# Mutational analysis of a nanobody against a Bacteroidales lipocalin-like protein

Target, a lipocalin-like domain-containing protein from Bacteroidales: MKKIPTTGALLLLLWSCGGMSRQAKEIAGDYYNVQLSSELPVLELKKDGTSVVRNIAPDVLVMEVDGTWEIQGDSLIIVNDLNRKRLKGDTAIAGDIAPRIARKISSHDAHSITLSKDNIDYMYIRHHKESEK

Starting binder, a 120-residue nanobody: EVQLVESGGGLVQAGGSLRLSCAASGFTISGYIMTWYRQAPGKEREWVAAISDKGIARYADSVKGRFTISRDNSKNTVYLQMNSLKPEDTAVYYCNVFPIIDNIDTPNYWGQGTQVTVSS

Here is the predicted structure of the unmutated complex.
Amino acid sequence: MKKIPTTGALLLLLWSCGGMSRQAKEIAGDYYNVQLSSELPVLELKKDGTSVVRNIAPDVLVMEVDGTWEIQGDSLIIVNDLNRKRLKGDTAIAGDIAPRIARKISSHDAHSITLSKDNIDYMYIRHHKESEK
Amino acid sequence: EVQLVESGGGLVQAGGSLRLSCAASGFTISGYIMTWYRQAPGKEREWVAAISDKGIARYADSVKGRFTISRDNSKNTVYLQMNSLKPEDTAVYYCNVFPIIDNIDTPNYWGQGTQVTVSS
């Protein structure tokens, strides 16, 4: 019988007490695709190690799911909590939720992150509210 | 390079038909929700139709019963069959893609669109 708690416990321990890596602190933020929405980020990578992933089809469907995230090497890892999903709009066209997302980080700066999948780069804009941090 | 290219627009008489195509390159459309939107001069862009990766289609009320969205994943193409066209259907038509949650990566393009003009 395999151990159940490995992934969740590890992620929580990495973010406890502000133990987040310097790279993760630089990456944490809200990331937008303004062609989909100027109001809702598609990725929320929070400093407490939690995340929200949103798929937005304007005027049709918004799907979002809570999870946790971390940086492993040069990759962003998101683990979605399948019990914490929310849908608004036409739920009949909604797809399945991946329990885990892994993407290579091609680049990042204060204004954007570029994630790679299948040798295609996808850029997301960080919309910084001036820091209250 | 990721592209969506709309085609098939033109000038057509009221009551006529057109078939729009949206050809994707640089990514595969399987695993995405494919959509059509339209924008008439001086108006906001409006949703027309969507089709899920499993083939479930949905339509705006204004086009229901007249338009049919379809996809052919083997040709990486989405279609909009437009029948019984009305002058109010005159617009630039755009296709777009939206990821399902298991595909967070959106090739976020509004292409140039294809013009549909319906004359009375």

The binder's CDR3 initially lay against target strands bearing Asn55, Met63, Arg103, Lys117 and Tyr122. CDR1 and CDR2 met the target's helical Ile93, with CDR2 also reaching Asp90, while the framework touched target Gln35, Pro58 and Val60. Numbering is sequential along each chain rather than following an antibody scheme.

All structures and binding outcomes were computed, not measured. Each trial mutated the working design, the best binder so far, and was compared with it.

## Trial 1: Asp105Ala

Binder Asp105 formed a salt bridge with target Arg103 and touched Lys117 and Tyr122. Under Asp105Ala, predicted affinity barely moved, and the working design stayed. Alanine packed against target Tyr122 and Tyr124, its backbone hydrogen-bonding to the latter, which perhaps offset the lost charge pair.

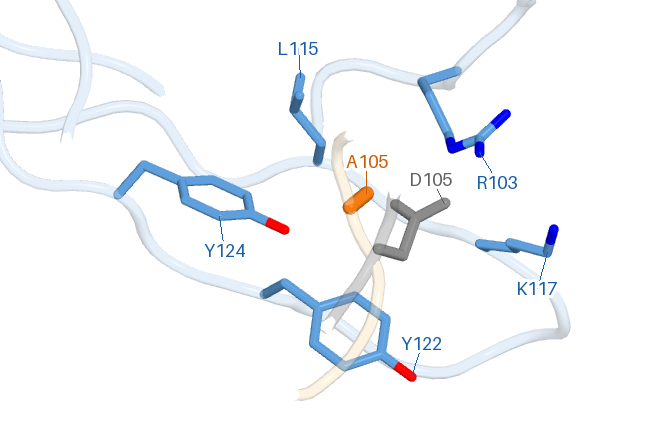
Asp105Ala near target Arg103, Lys117, Tyr122 and Tyr124, with the old side chain gray, the new orange and target residues blue. Dashes in these pictures mark polar contacts in a single prediction; the text counts only contacts that most of the models share.

## Trial 2: Arg58Glu

Arg58, in the binder's CDR2, formed a salt bridge with target Asp90. In the Arg58Glu variant, the modelled interaction was weakened, and the mutation was dropped. The complex could not be placed reliably, but setting one carboxylate beside another probably turned attraction into repulsion.

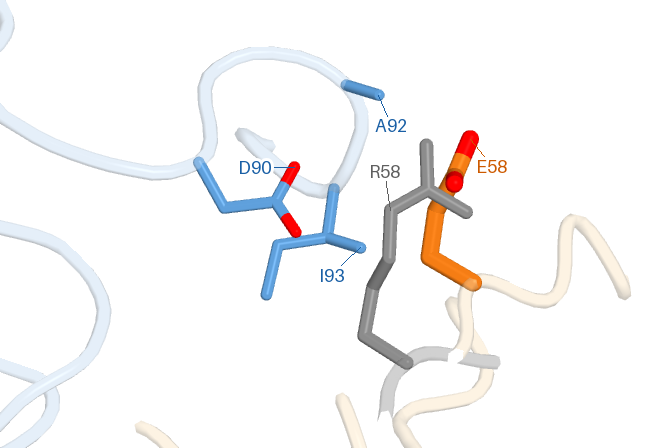
Arg58Glu near target Asp90, Ala92 and Ile93.

## Trial 3: Phe98Arg + Ile104Phe + Asn108Val

Binder Phe98 rested on target Leu36, Ala57 and Pro58. Binder Ile104 contacted target Ile101 and Tyr124, and binder Asn108 hydrogen-bonded to target Asn33. Our model estimated that the combination greatly diminished binding, so it was discarded. No dependable arrangement emerged. A charge on a nonpolar patch could be costly, although no single mutation could be blamed.

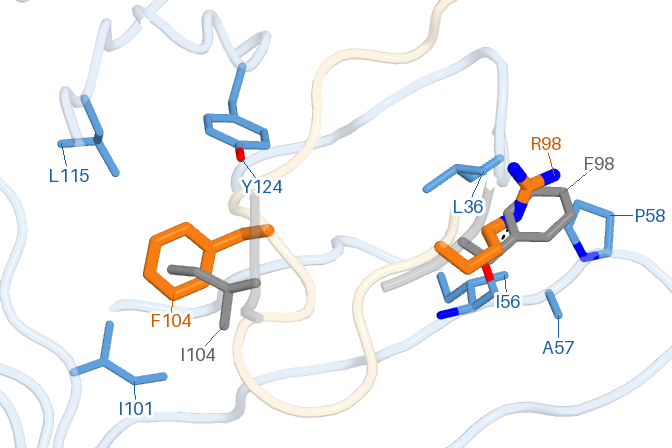
Ile104Phe and Phe98Arg near target Leu36, Ala57, Pro58, Ile101 and Tyr124.

## Trial 4: Asp105Val

Here the binder aspartate paired with target Arg103 became a branched, nonpolar residue. Where Asp105Val was made, computed affinity was preserved, leaving the working design unchanged. Valine packed only against target Tyr122. As with alanine, the salt bridge appeared dispensable.

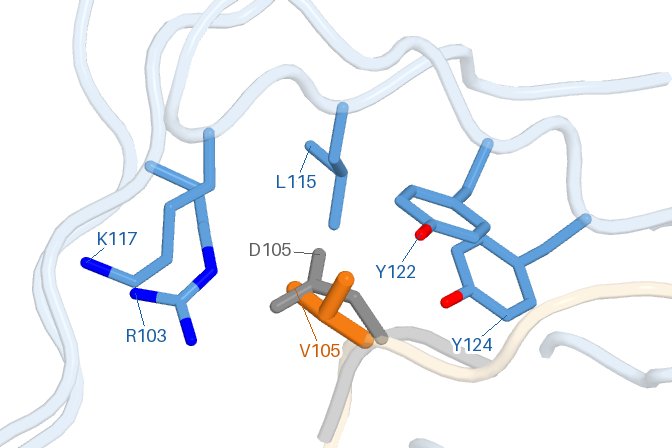
Asp105Val near target Arg103, Lys117, Tyr122 and Tyr124.

## Trial 5: Phe98His

Histidine replaced the binder ring lying on target Leu36, Ala57 and Pro58. Given Phe98His, the binder was expected to bind about as well, and it was not adopted. Histidine retained the contact with target Ala57 and hydrogen-bonded to the backbone of Ile56, possibly compensating for reduced packing.

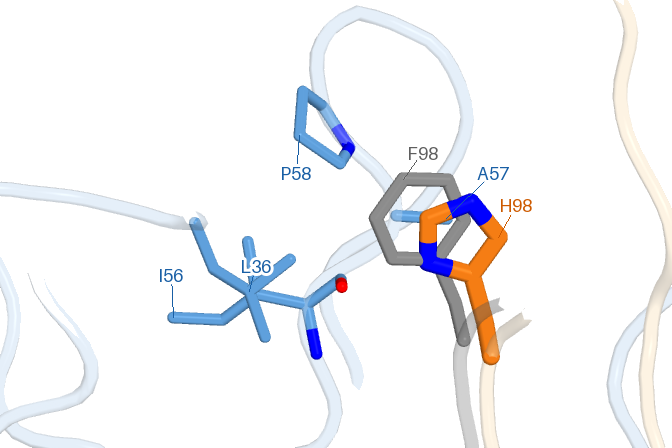
Phe98His near target Leu36, Ile56, Ala57 and Pro58.

## Trial 6: Ile56Leu

Ile56, in the binder's CDR2, leaned on target Ile93. Under Ile56Leu, predicted affinity held roughly level, so isoleucine stayed. Leucine touched both Ala92 and Ile93 of the target, suggesting that this helix accepted either aliphatic shape.

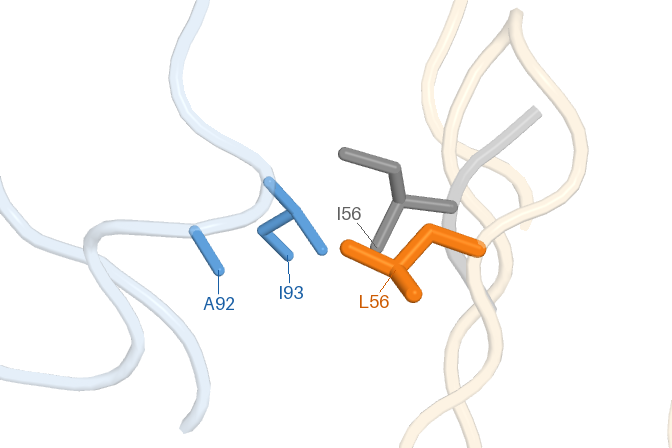
Ile56Leu near target Ala92 and Ile93.

## Trial 7: Ala50Gly + Phe98Tyr + Ile101Leu

Binder Ala50 grazed target Val60 and Ile93, while binder Phe98 covered the patch around target Ala57. Binder Ile101 packed against target Met63, Val65 and Ile97. In this variant, the modelled interaction was weakened, and the set was rejected. The binding geometry was uncertain, leaving it unclear which of these modest changes mattered.

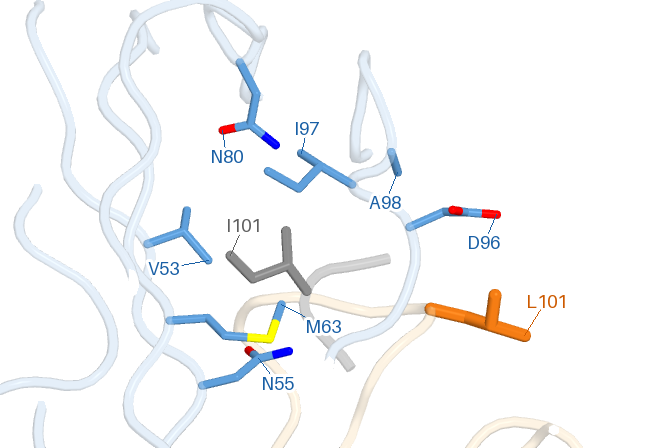
Ile101Leu near target Val53, Met63 and Ile97, with the variant laid onto the earlier design's pose.

## Trial 8: Ile33Phe + Ile56Leu + Ile100Asn

Binder Ile33 and Ile56 both touched target Ile93. Binder Ile100 touched target Gly95 and made a backbone hydrogen bond to Asn55. Our model estimated that these mutations diminished binding, and none was kept. There was no trustworthy structure to inspect. Since Ile56Leu alone had been tolerated, suspicion fell on the bulkier Phe33, the polar Asn100 or the combination.

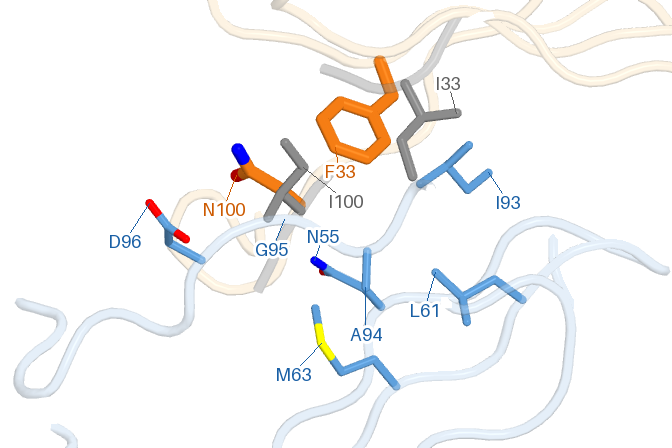
Ile100Asn and Ile33Phe near target Asn55, Leu61, Ile93 and Gly95.

## Trial 9: Ile33Leu + Ser52Thr + Phe98Leu

Binder Ile33 and Ser52 lay against target Ile93, and binder Phe98 against target Leu36, Ala57 and Pro58. Where these mutations were made, computed affinity was essentially preserved, and the working design stood. Both Leu33 and Thr52 still met target Ile93, while Leu98 retained only target Ala57. An aromatic ring at 98 thus seemed unnecessary in this pose.

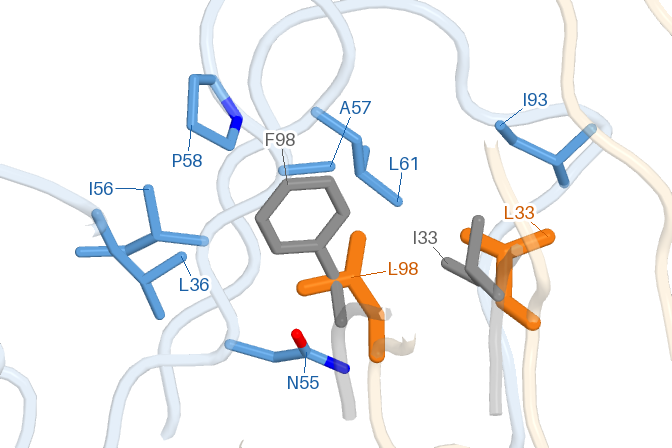
Phe98Leu and Ile33Leu near target Leu36, Ala57, Pro58 and Ile93.

## Trial 10: Asp105Gly + Thr106Asp

Binder Asp105 paired with target Arg103, and the adjacent Thr106 touched target Leu36. With both mutations, the binder was expected to bind much as before, and they were set aside. Gly105 made only glancing contact, but Asp106 packed on target Tyr122 and hydrogen-bonded to Tyr124. The loop apparently could exchange one set of contacts for another.

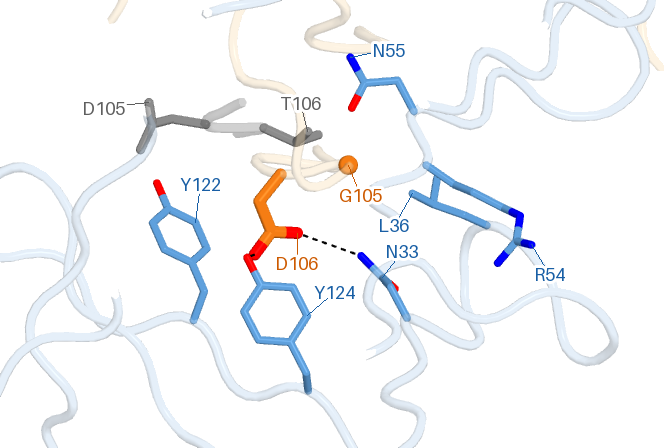
Asp105Gly + Thr106Asp near target Leu36, Tyr122 and Tyr124, with the old binder laid onto the new pose.

## Trial 11: Pro99Gly + Ile100Gly

Binder Pro99 and Ile100 both hydrogen-bonded through their backbones to target Asn55, and they packed on target Asn55 and Gly95, respectively. Under the double mutation, predicted affinity moved upward, and this became the working design. The glycines only brushed the target, so their contacts did not explain the gain. Greater backbone freedom may have let CDR3 settle more comfortably.

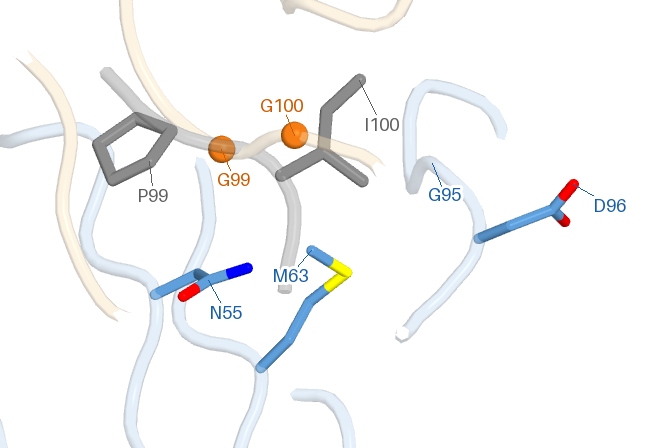
Ile100Gly + Pro99Gly near target Asn55, Gly95 and Asp96.

## Trial 12: Ile33Leu + Asp102Ser + Pro107Asn

In the working design, binder Ile33 only skimmed target Leu61, Ile93 and Gly95. Binder Asp102 formed a salt bridge with target Lys117, and binder Pro107 rested on target Tyr122. In the triple variant, the modelled interaction was strengthened, and all three were carried forward.

The binder shifted, with Leu33 packing on target Ile93 and Ser102 hydrogen-bonding to target Ala98 and Arg103. Binder Asn107 hydrogen-bonded to target Asn33, Asn55 and Ile56, and binder Phe98 gained target Asn55, Leu61 and Met63. The new bonding and packing plausibly outweighed the lost salt bridge, though no mutation could be credited individually.

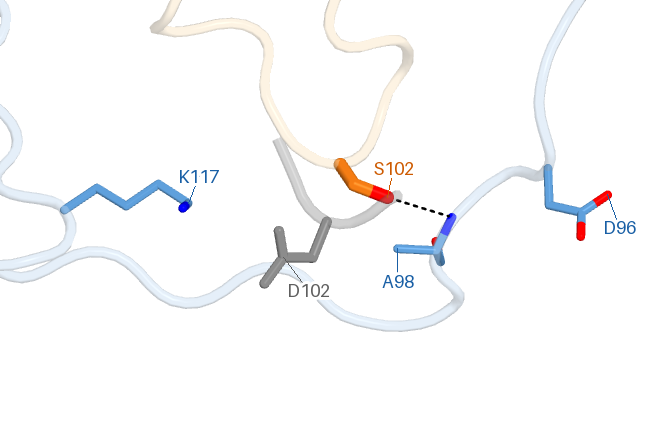
Asp102Ser near target Asp96, Ala98 and Lys117.

## Trial 13: Ala50Gly + Arg58Lys + Ile101Asp

Binder Ala50 grazed target Ile93, and binder Arg58 touched Ile93 while pairing with target Asp90. Binder Ile101 packed among target Val53, Arg54, Met63, Val65 and Ile97. Our model estimated that the combination sharply diminished binding, and it was discarded.

In an altered pose, Gly50 had no stable contact and Lys58 touched only target Ile93. Asp101 formed salt bridges with target Arg103 and Lys117, but binder Phe98 left target Leu61 and Met63. The new charge pairs apparently could not repay the combined losses.

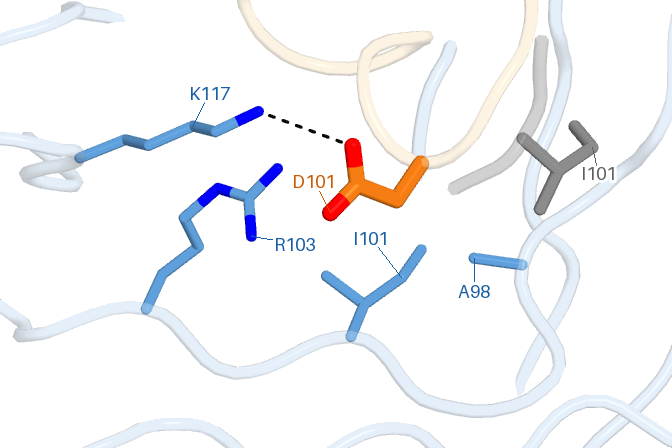
Ile101Asp near target Arg103 and Lys117, with the old binder laid onto the new pose.

## Trial 14: Asn108Asp

Binder Asn108 hydrogen-bonded to target Asn33. Where Asn108Asp was made, computed affinity climbed, and the mutation joined the working design. Aspartate itself scarcely reached target Gln35, so the benefit was probably indirect. As the pose changed, binder Ser102 gained a hydrogen bond to target Asn55 and packing on Ile97. Binder Ile101 gave up target Val53 and Arg54 and made a backbone hydrogen bond to Arg103.

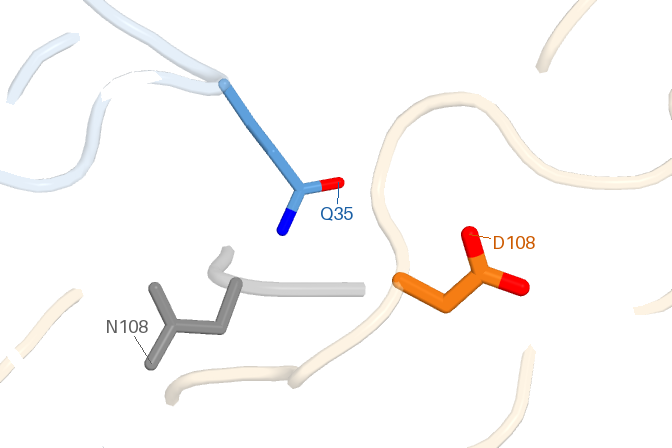
Asn108Asp near target Gln35, with the old binder laid onto the new pose.

## Trial 15: Gly100Tyr

Binder Gly100 lay in slight contact with target Asn55. Given Gly100Tyr, the binder was expected to bind far worse, so glycine remained. Tyrosine merely grazed target Lys117, and the repositioned binder lost hydrogen bonds from residues 101–103 to target Arg103, Asn55 and Lys117. This loop conformation probably depended on glycine's small size or flexibility.

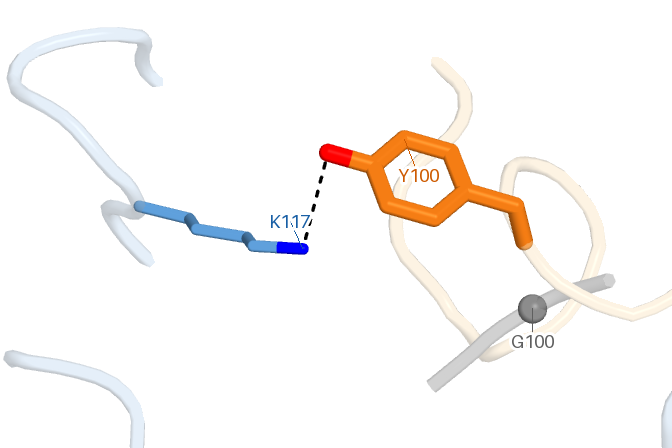
Gly100Tyr near target Lys117, with the old binder laid onto the new pose.

## Trial 16: Leu33Ile + Ser102Asp + Asn107Pro

These mutations restored three starting residues. Binder Leu33 touched target Ile93, and binder Ser102 contacted target Asn55, Ile97 and Ile101. Binder Asn107 hydrogen-bonded to target Gln35 and Asp121 and packed on Tyr122. Under the reversion, predicted affinity fell steeply, and it was rejected.

Ile33 still met target Ile93, and Asp102 formed salt bridges with target Arg103 and Lys117. However, Pro107, which cannot donate hydrogen bonds, only brushed target Tyr122, and the shifted binder's Phe98 again left target Leu61 and Met63. Neutral hydrogen bonds and close packing seemed to matter more than charge pairing.

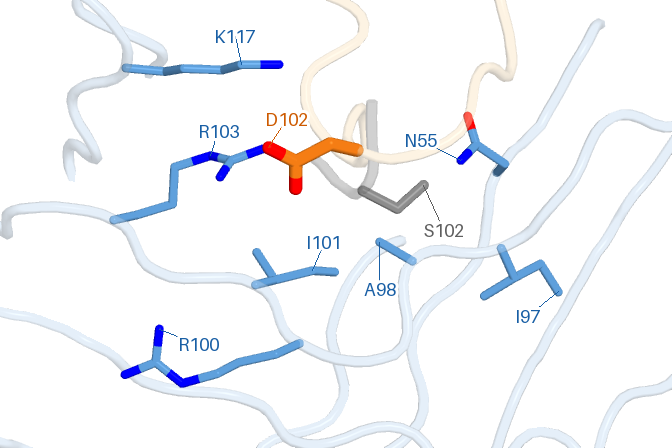
Ser102Asp near target Asn55, Ile97, Arg103 and Lys117.

## Trial 17: Ile101Asn

Binder Ile101 now engaged target Arg103 through a backbone hydrogen bond. In the Ile101Asn variant, the modelled interaction was greatly weakened, and isoleucine stayed. Asparagine hardly touched target Ala98, and the pose moved, separating binder Phe98 from target Met63 and binder Ser102 from target Ile97. Isoleucine's direct contact did not explain so large an effect, but its branched, nonpolar side chain may have organized the loop.

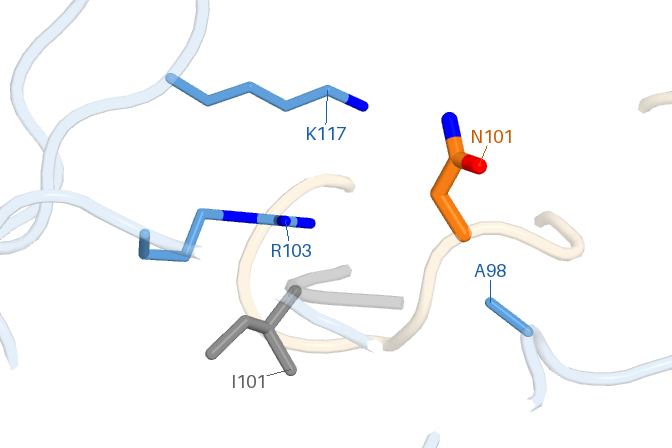
Ile101Asn near target Ala98, Arg103 and Lys117, with the old binder laid onto the new pose.

## Trial 18: Ala50Met

Binder Ala50 sat at the edge of contact with target Ile93. Our model estimated that Ala50Met severely diminished binding, so alanine was retained. The complex could not be resolved with confidence, but the long side chain may have crowded the space near target Val60 and Ile93.

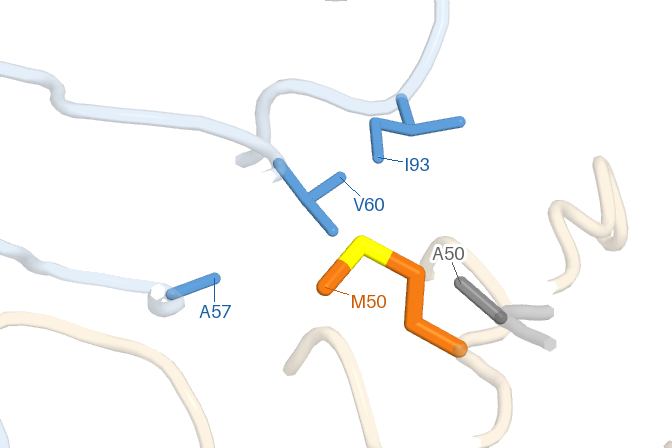
Ala50Met near target Ala57, Val60 and Ile93.

## The final design

The best design came from trial 14 and carried Ile33Leu + Pro99Gly + Ile100Gly + Asp102Ser + Pro107Asn + Asn108Asp. It was predicted to bind far better than the starting nanobody, and its interface was modelled with confidence.

Final sequence: EVQLVESGGGLVQAGGSLRLSCAASGFTISGYLMTWYRQAPGKEREWVAAISDKGIARYADSVKGRFTISRDNSKNTVYLQMNSLKPEDTAVYYCNVFGGISNIDTNDYWGQGTQVTVSS

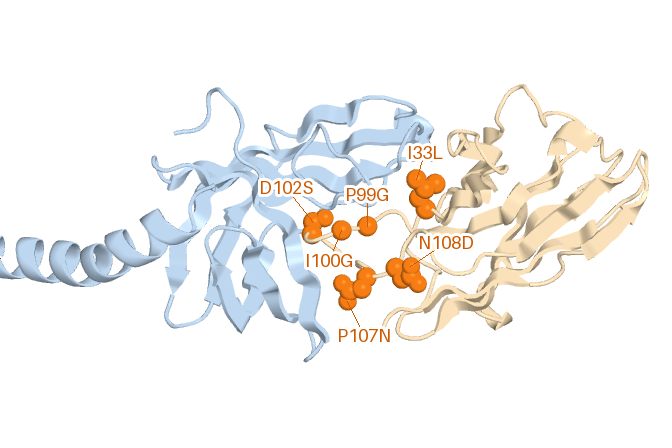
The final complex, with the target pale blue, the binder pale orange and side chains that differ from the start as orange spheres.

## What this target wants from a binder

The predictions favored aliphatic side chains at binder positions 33 and 56 against target Ile93, a small alanine at 50, and Arg58 opposite target Asp90. Binder Phe98 packed from target Asn55 to Met63, although histidine and leucine had been tolerated in the starting pose. Aromatic residues completed the surface: binder Tyr37 on target Pro58, Trp47 on Val60, and Tyr109 and Trp110 on Gln35.

Within CDR3, the predictions favored glycines at 99 and 100, isoleucine at 101 and aspartate at 108, probably for their influence on loop shape. Neutral polar residues supplied hydrogen bonds, with binder Ser102 and Asn103 reaching target Asn55, and binder Asn107 reaching target Gln35 and Asp121. Position 105 was permissive in the starting design.

The predictions disfavored bulk at binder positions 50 and 100, a negative charge at 58 and a polar residue at 101. Target Arg103 and Lys117 may look like natural partners for acidic residues, but variants that gained those salt bridges from position 101 or 102 lost packing elsewhere and were predicted to bind far worse.